# Mutating an antibody Fv against ClpS

The target is the ATP-dependent Clp protease adapter protein ClpS from Kocuria.

Target sequence (residues named without a prefix): MSTSAAPAPVLAPGVLVSAAPAESPTVAREDQAATAMNVPWNVVVWDDPVNLMSYVVYVFRAHFGYSDAKARTLMLEVHHSGRSIVFTGSLEEAEAHVSSLHGYGLWATYEKAGEN

Starting Fv (heavy chain H: and light chain L:, each numbered sequentially): VH: QVQLQESGPGLVAPSQSLSITCTVSGFSLTDMMVNWVRQPPGKGLEWLGMIDLWGDKAYNSALKSRLSISKDNSKSQVFLKMNSLHTDDTARYYCARTGGTSLLYWGQGTTLTVSS VL: DIVLTQSPASLSASVGETVTITCRASGNADNRLAWYQQKQGKSPQLLVYSASRLLDGVPSRFSGSGSGTQYSLKINSLQPEDFGSYYCQHTDGPRYTFGGGTKLEIK

Structure prediction before any mutation:
């Protein structure tokens, strides 16, 4: 996946400079301060008067591969609470998910976990 | 294009039961939920209950013992039944389709008069 | 759970004036607050959702604002078609709650 030596010489030298931030194994043993600095990112879907509830369920199943039960729960959170945290992960993952959800026509943003 | 239309008996005696039908078009009852709201003459709006796309229901707690909501997806109809009518139940009864956390499409309403 | 208190209960204003209607929630409504207009003899119509987002097709002289427990609907440059009743609404799903309403009379 990230082995695309293709784009912009994803060559070991050039890519190493930009790819280094993606290396996560060494962080696993960091103290609490490092963990706090690496808090995950939430993908948030917001309520929208236009989209059908059944379509939102479909998107959550199709895009995230969620079970029907989980997709229904998340959709009901959007509908009843105005928003739902539908995914939590790295910044890169959150950015990609928000872009994809926009492609489905959903209103989505990302934010650091624990942010008000 | 989304339309909701209520129909009911107009005049009913106290202690009798009421059935009001909401006929919908422009969307499927498997795609969105429908709410019931009433308004006594010269007074404000009172939410009665809802039925969601899977048939799950919620009711106004003060009226729950007298209310029943059901639907027939194939006929595009939602039903409100109310038992043990009082003169205080005199009101205009609306069905409304949700849009996000709001009620986006409303029927024109049907007037129920409870009089002896 | 949340009770919505609208003020004023009634209000008179002239065409061209700016008016503000308030809705106070008994607890944090978290911007899940909507505003409806109801003209005499007609169904309510949604104006504002999510506290401040104007529904497409609603005149821009309407605006919603607020957060937490305090919300407002502002109508700039009143027009004759703006008189009627206004309701705020909250949901803490699946339950919906309406404010008591504000009757706007144009004089």

All structures and binding outcomes here are computational estimates, and none has been measured.

## 1. L:R32H/L:D92G/L:Y96Q

The starting Fv is the first template, the design to beat. Its CDR-L1 residue L:R32 touches G82 and hydrogen-bonds to the S81 backbone; in CDR-L3, L:D92 has no steady contact and L:Y96 grazes H79.

The variant is predicted to be strongly damaging and has no reliable pose. Losing the arginine's contacts may contribute, but no mutation is isolated.

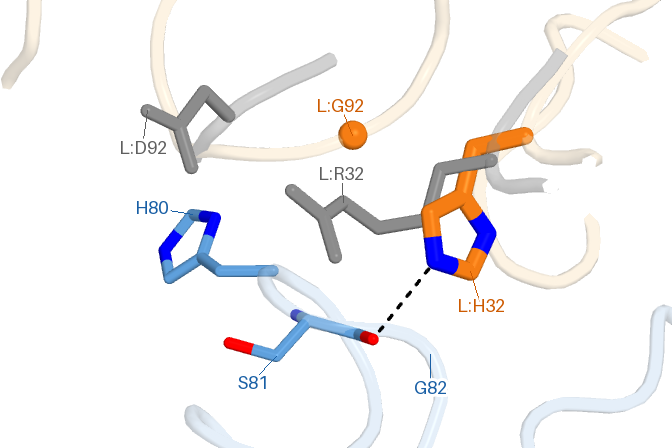
L:R32H/L:D92G near H80, S81 and G82, with old side chains gray, new ones orange and target residues blue. In every panel, a dashed line is a polar contact in that particular model; a bond that most other predictions lack is treated as absent in the text.

## 2. H:W54F

In CDR-H2, H:W54 lies against the helical residues R72, M75 and L76. Phenylalanine is predicted to be tolerated, with no gain, so the template stays. It keeps R72 and M75 but loses L76, while H:M33 loses H79. A smaller aromatic ring apparently suffices.

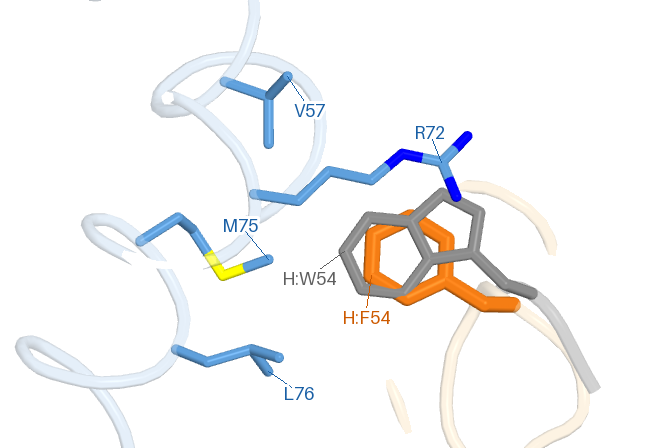
H:W54F with target V57, R72, M75 and L76.

## 3. H:D31F

H:D31 in CDR-H1 touches L52 and S54, forms backbone hydrogen bonds with M53 and S54, and also bonds to S54 through its side chain. The predicted effect is severely damaging, leaving no dependable pose. Phenylalanine cannot make that side-chain bond, and its bulk may disturb the backbone pairing.

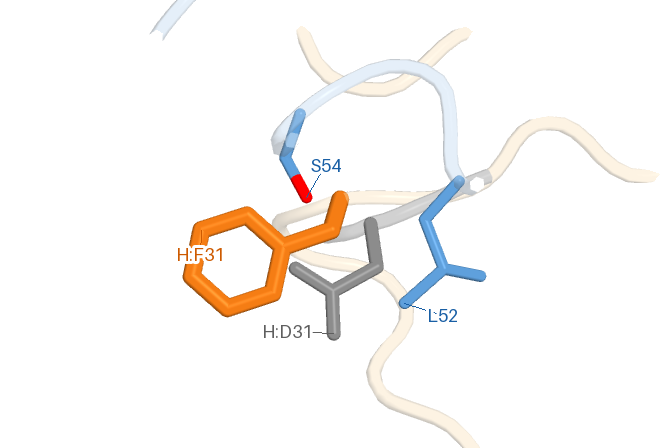
H:D31F overlaid on the template's pose, beside L52 and S54.

## 4. H:T98V

H:T98 in CDR-H3 rests against H79. The prediction is neutral: valine is tolerated but not adopted. The H79 contact persists and H:G100 gains a backbone bond with D48, while hydrogen bonds from L:R32 to S81 and L:S50 to D47 disappear. Shape probably matters more here than the hydroxyl.

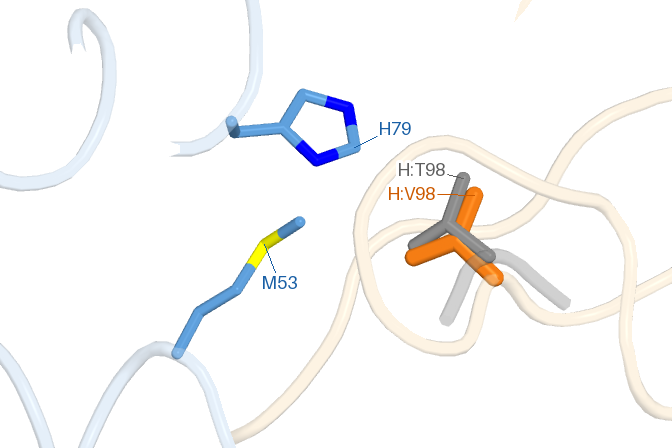
H:T98V with target M53 and H79.

## 5. H:G99R

H:G99 in CDR-H3 only brushes D48 and P49. Arginine is predicted to be highly damaging, and the Fv cannot be placed with confidence. The loop may need glycine's small size or backbone flexibility.

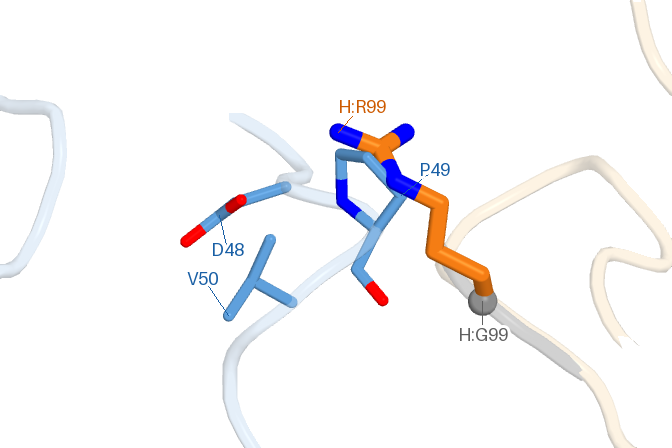
H:G99R overlaid on the template's pose, near D48, P49 and V50.

## 6. H:G99S/H:G100L/L:G93Y

Next to H:G99, the H:G100 backbone hydrogen-bonds to H79, while L:G93 in CDR-L3 grazes H80. Replacing all three is predicted to be very damaging. No trustworthy pose emerges; added side chains could crowd or reshape the loops, though their separate effects are unknown.

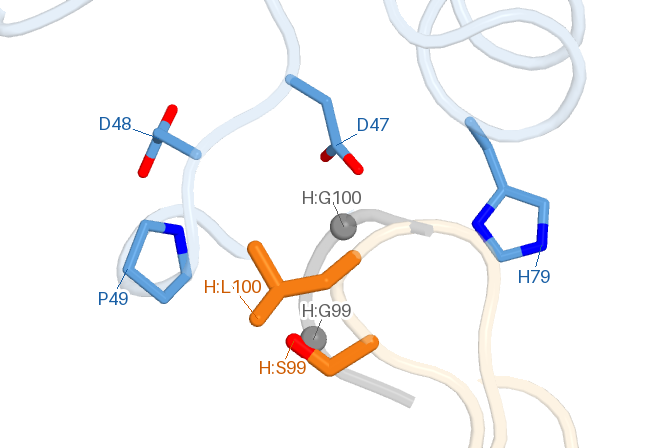
H:G99S/H:G100L with target D47, D48, P49 and H79.

## 7. H:M32A/H:L53I/H:G99A

H:M32 in CDR-H1 contacts L52 and M53, H:L53 in CDR-H2 contacts M53 and S54, and H:G99 skims D48 and P49. Modelling rates the variant strongly damaging and finds no reliable pose. Losing H:G99 is a plausible cause, given variant 5, but either companion may contribute.

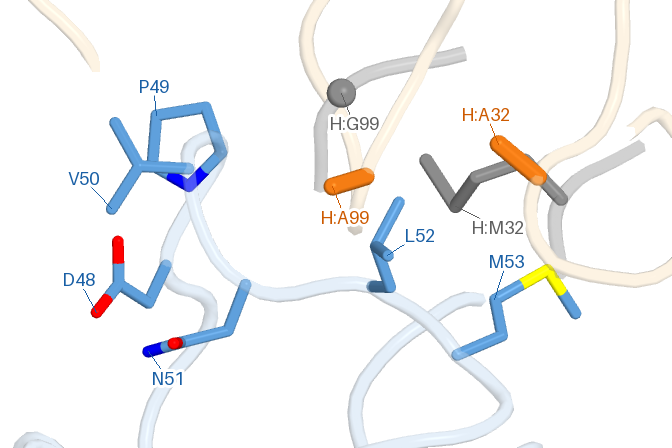
H:M32A/H:G99A beside the target stretch D48 to M53.

## 8. H:M33E

H:M33 in CDR-H1 sits against M53 and H79. Glutamate is predicted to be advantageous, and this variant becomes the template. It retains both contacts and adds a hydrogen bond to H79. The likely benefit is a side chain of similar reach whose carboxylate can pair with histidine.

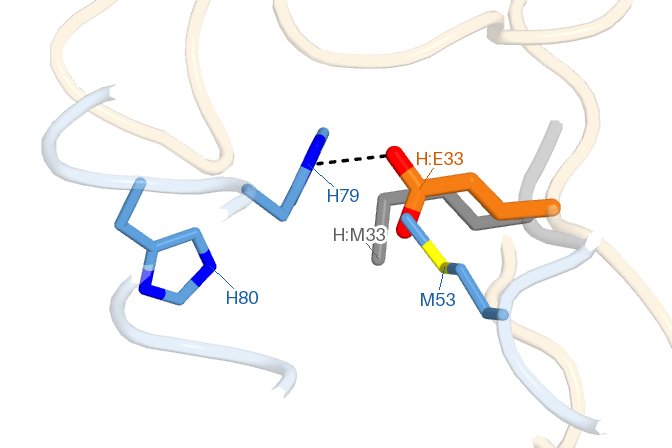
H:M33E with target M53, H79 and H80.

## 9. L:P94H

L:P94 in CDR-L3 makes only glancing contact with H80. Histidine comes out as damaging in the prediction. Its contact with H80 is equally faint, so contacts do not explain the result; proline may help shape the loop.

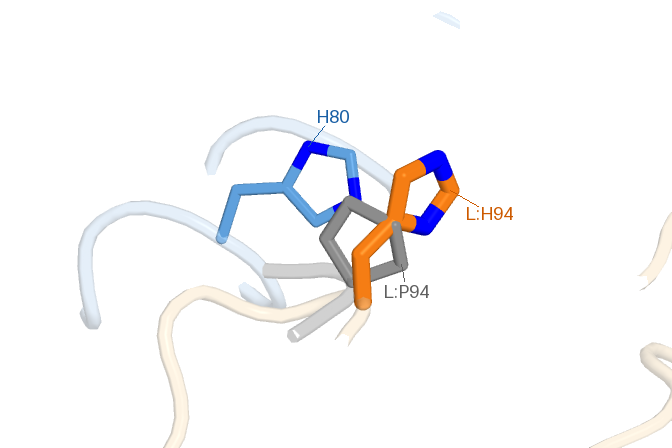
L:P94H beside target H80.

## 10. H:L53I/L:R53I/L:P94L

H:L53 touches M53 and S54, L:R53 in CDR-L2 lies against W107, and L:P94 brushes H80. Together the mutations are predicted to be severely damaging, with no credible pose. Branching near the backbone or losing proline could distort the loops, but blame cannot be assigned.

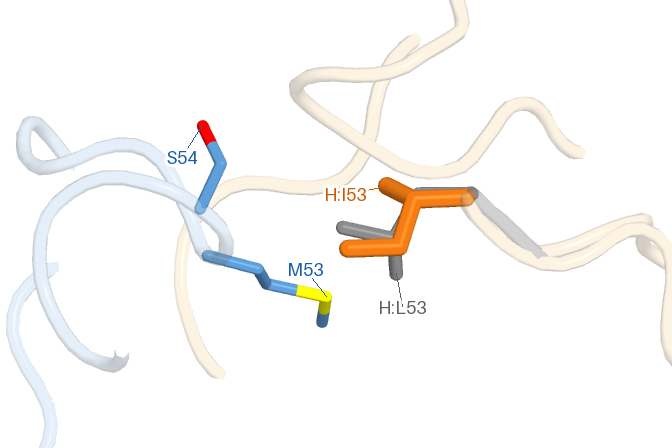
H:L53I overlaid on the template's pose, with target M53 and S54.

## 11. H:L104F

H:L104 in CDR-H3 meets P49. Enlarging it is predicted to be damaging. Phenylalanine still meets P49, and H:R97 gains a hydrogen bond to the V50 backbone, so the contacts leave the decline unexplained.

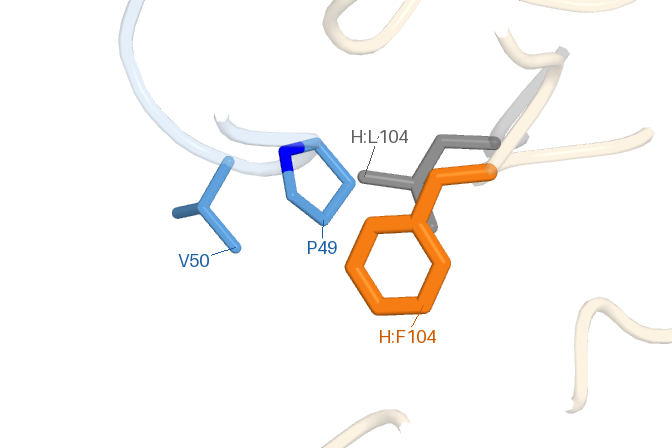
H:L104F with target P49 and V50.

## 12. H:M32A

H:M32, which contacts L52 and M53, is now shortened alone. Alanine is predicted to be tolerated, leaving the template unchanged. It merely grazes L52, while H:L104 gains contact with V50. Methionine's bulk seems dispensable, which points toward the other mutations in variant 7.

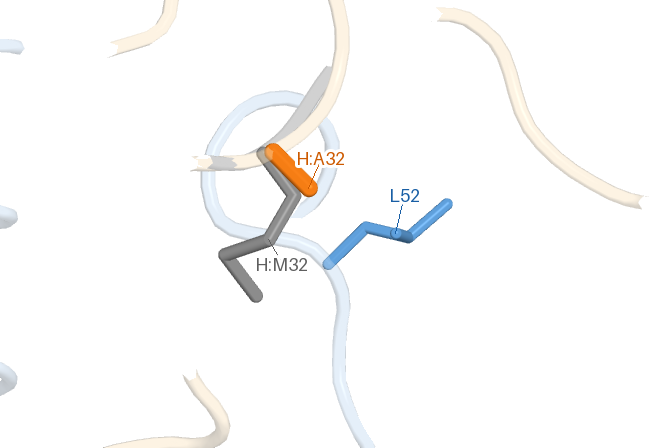
H:M32A near L52, with the template overlaid on the variant's pose.

## 13. H:R97W

H:R97 in CDR-H3 lightly touches P49, V50 and L52. A damaging effect is predicted for tryptophan. The ring settles against L52, but L:S50 loses its bond to D47. That bond also disappears in the tolerated variant 4, so awkward bulk or lost charge may matter more.

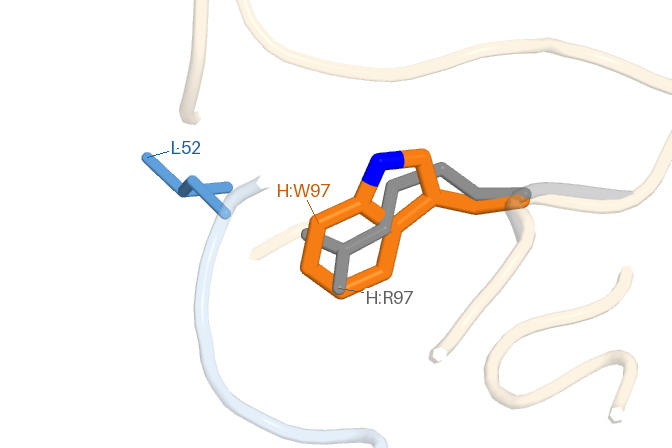
H:R97W near L52, with the template overlaid on the variant's pose.

## 14. L:Y49R

The framework residue L:Y49 leans on the target's P49. Arginine is predicted to be advantageous and joins H:M33E in the template. It keeps P49 and forms a salt bridge with D47, which loses its bond to L:S50. Charge pairing with this acidic loop may help, as may replacing a rigid ring with a more adaptable side chain.

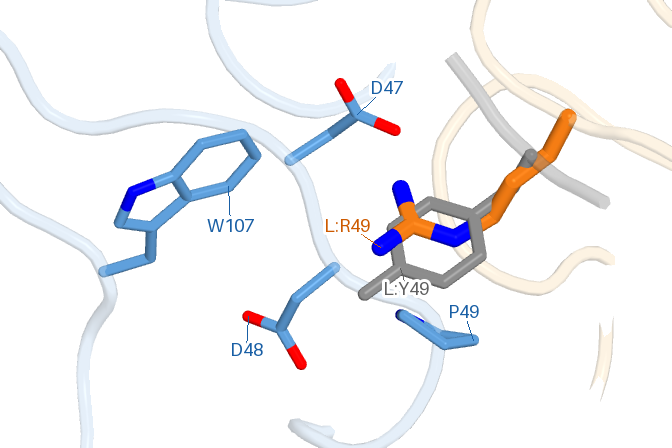
L:Y49R with target D47, D48, P49 and W107.

## 15. H:M32E/H:W54F/H:T101S

H:M32 touches L52 and M53, and H:W54 covers R72, M75 and L76. H:T101 in CDR-H3 rests against D47, bonding to it through backbone and side chain. The combination is predicted to be advantageous and becomes the template.

H:E32 keeps its neighbors and adds a hydrogen bond to the M53 backbone, H:F54 retains the helix contacts, and H:S101 preserves the D47 bonds. H:E33 and H:T98 recover H79 interactions that had lapsed in the previous template. Lost are H:E33's contact with M53, L:R32's bond to S81 and the L:R49 salt bridge. The new bond to M53 may explain the gain, but no variant isolates it.

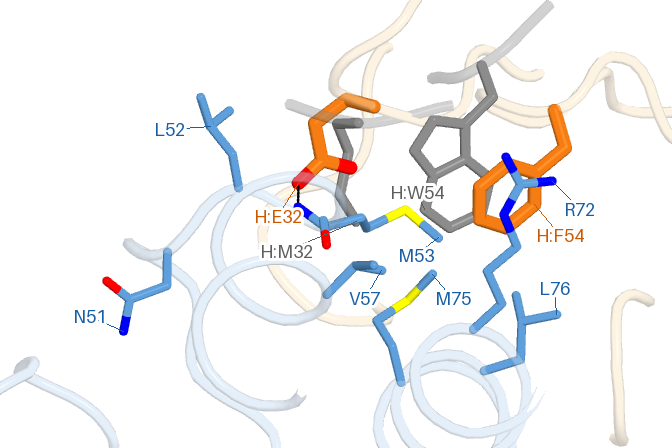
H:M32E/H:W54F with target N51, L52, M53, V57, R72, M75 and L76.

## 16. L:G93D

In this template, the L:G93 backbone hydrogen-bonds to H80. Aspartate is predicted to be damaging. It touches H80 without that bond, and H:E33 loses its packing against H79, although the L:R49 salt bridge returns. Glycine probably lets the backbone approach H80 more suitably.

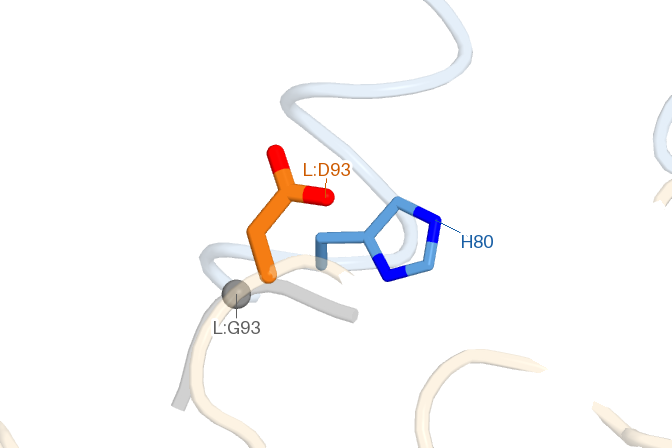
L:G93D beside target H80.

## 17. L:R49L

L:R49 now touches P49 and hydrogen-bonds to the D47 backbone. Leucine is tolerated in the prediction, without improvement, so arginine stays. Leucine keeps only P49, while L:R32 gains G82 and a bond to the H79 backbone, and L:P94 meets H80. Positive charge thus seems unnecessary here, and variant 14 may owe something to removing tyrosine.

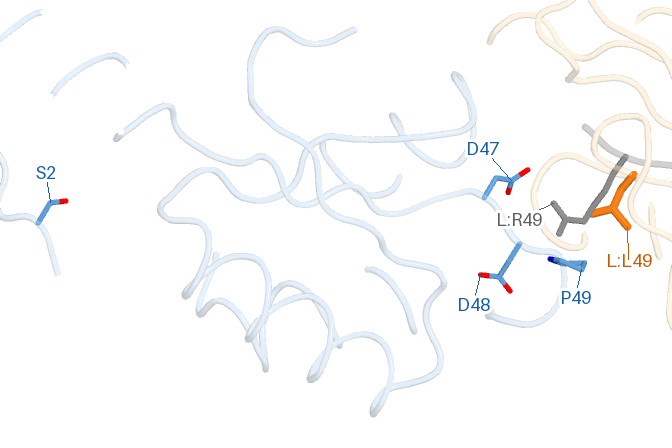
L:R49L with target S2, D47, D48 and P49.

## 18. L:D30T

L:D30 in CDR-L1 has no consistent target contact. Threonine is predicted to be tolerated, making no clear difference, and is not retained. It also finds no steady partner, though L:R32 gains a bond to the H79 backbone. The position appears peripheral.

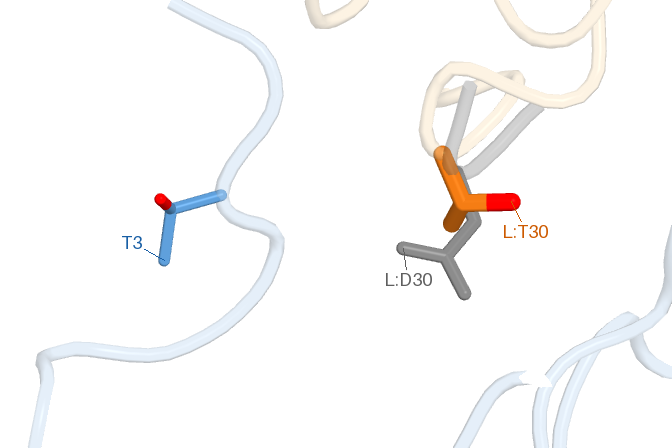
L:D30T with target T3.

## The final design and what ClpS favors

Variant 15 is the best design, carrying H:M32E/H:M33E/H:W54F/H:T101S/L:Y49R. Its predicted binding is far better than that of the starting Fv, and its interface is modelled with confidence.

Final sequence: VH: QVQLQESGPGLVAPSQSLSITCTVSGFSLTDEEVNWVRQPPGKGLEWLGMIDLFGDKAYNSALKSRLSISKDNSKSQVFLKMNSLHTDDTARYYCARTGGSSLLYWGQGTTLTVSS VL: DIVLTQSPASLSASVGETVTITCRASGNADNRLAWYQQKQGKSPQLLVRSASRLLDGVPSRFSGSGSGTQYSLKINSLQPEDFGSYYCQHTDGPRYTFGGGTKLEIK

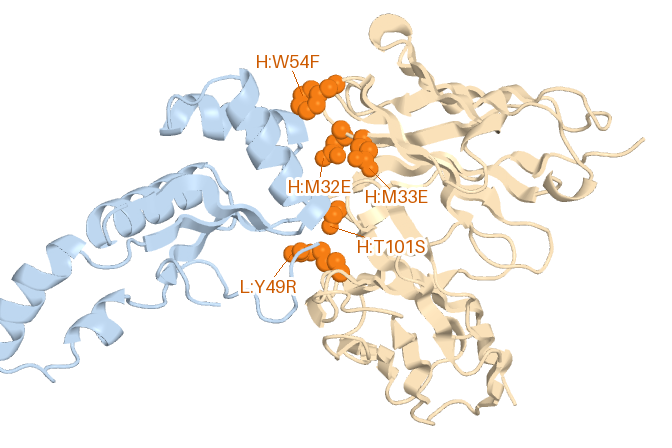
The final complex, with the target pale blue, the binder pale orange and side chains that differ from the start as orange spheres.

The predictions favor an acidic CDR-H1 that supplies hydrogen bonds: H:D31 to S54, H:E32 to the M53 backbone and H:E33 to H79. Single mutations support H:D31 and H:E33, whereas H:E32 appears only in combination. Nearby, the models place aliphatic H:L53 against M53 and S54, and accept either phenylalanine or tryptophan at H:54 against the helix bearing R72 and M75.

Along the D47 to P49 loop, they favor a small hydroxyl residue at H:101, leucine over phenylalanine at H:104, and arginine or leucine at L:49. Threonine or valine at H:98 suits H79. L:R32 at H80 and S81, L:R53 at W107 and L:L55 at P49 complete the interface, though none is tested alone.

The predictions argue against large aromatics at H:31 and H:97, and for keeping H:G99, L:G93 and L:P94, along with H:G100 on weaker evidence. These glycines and the proline offer little contact surface, but probably give the loops the shape that fits ClpS.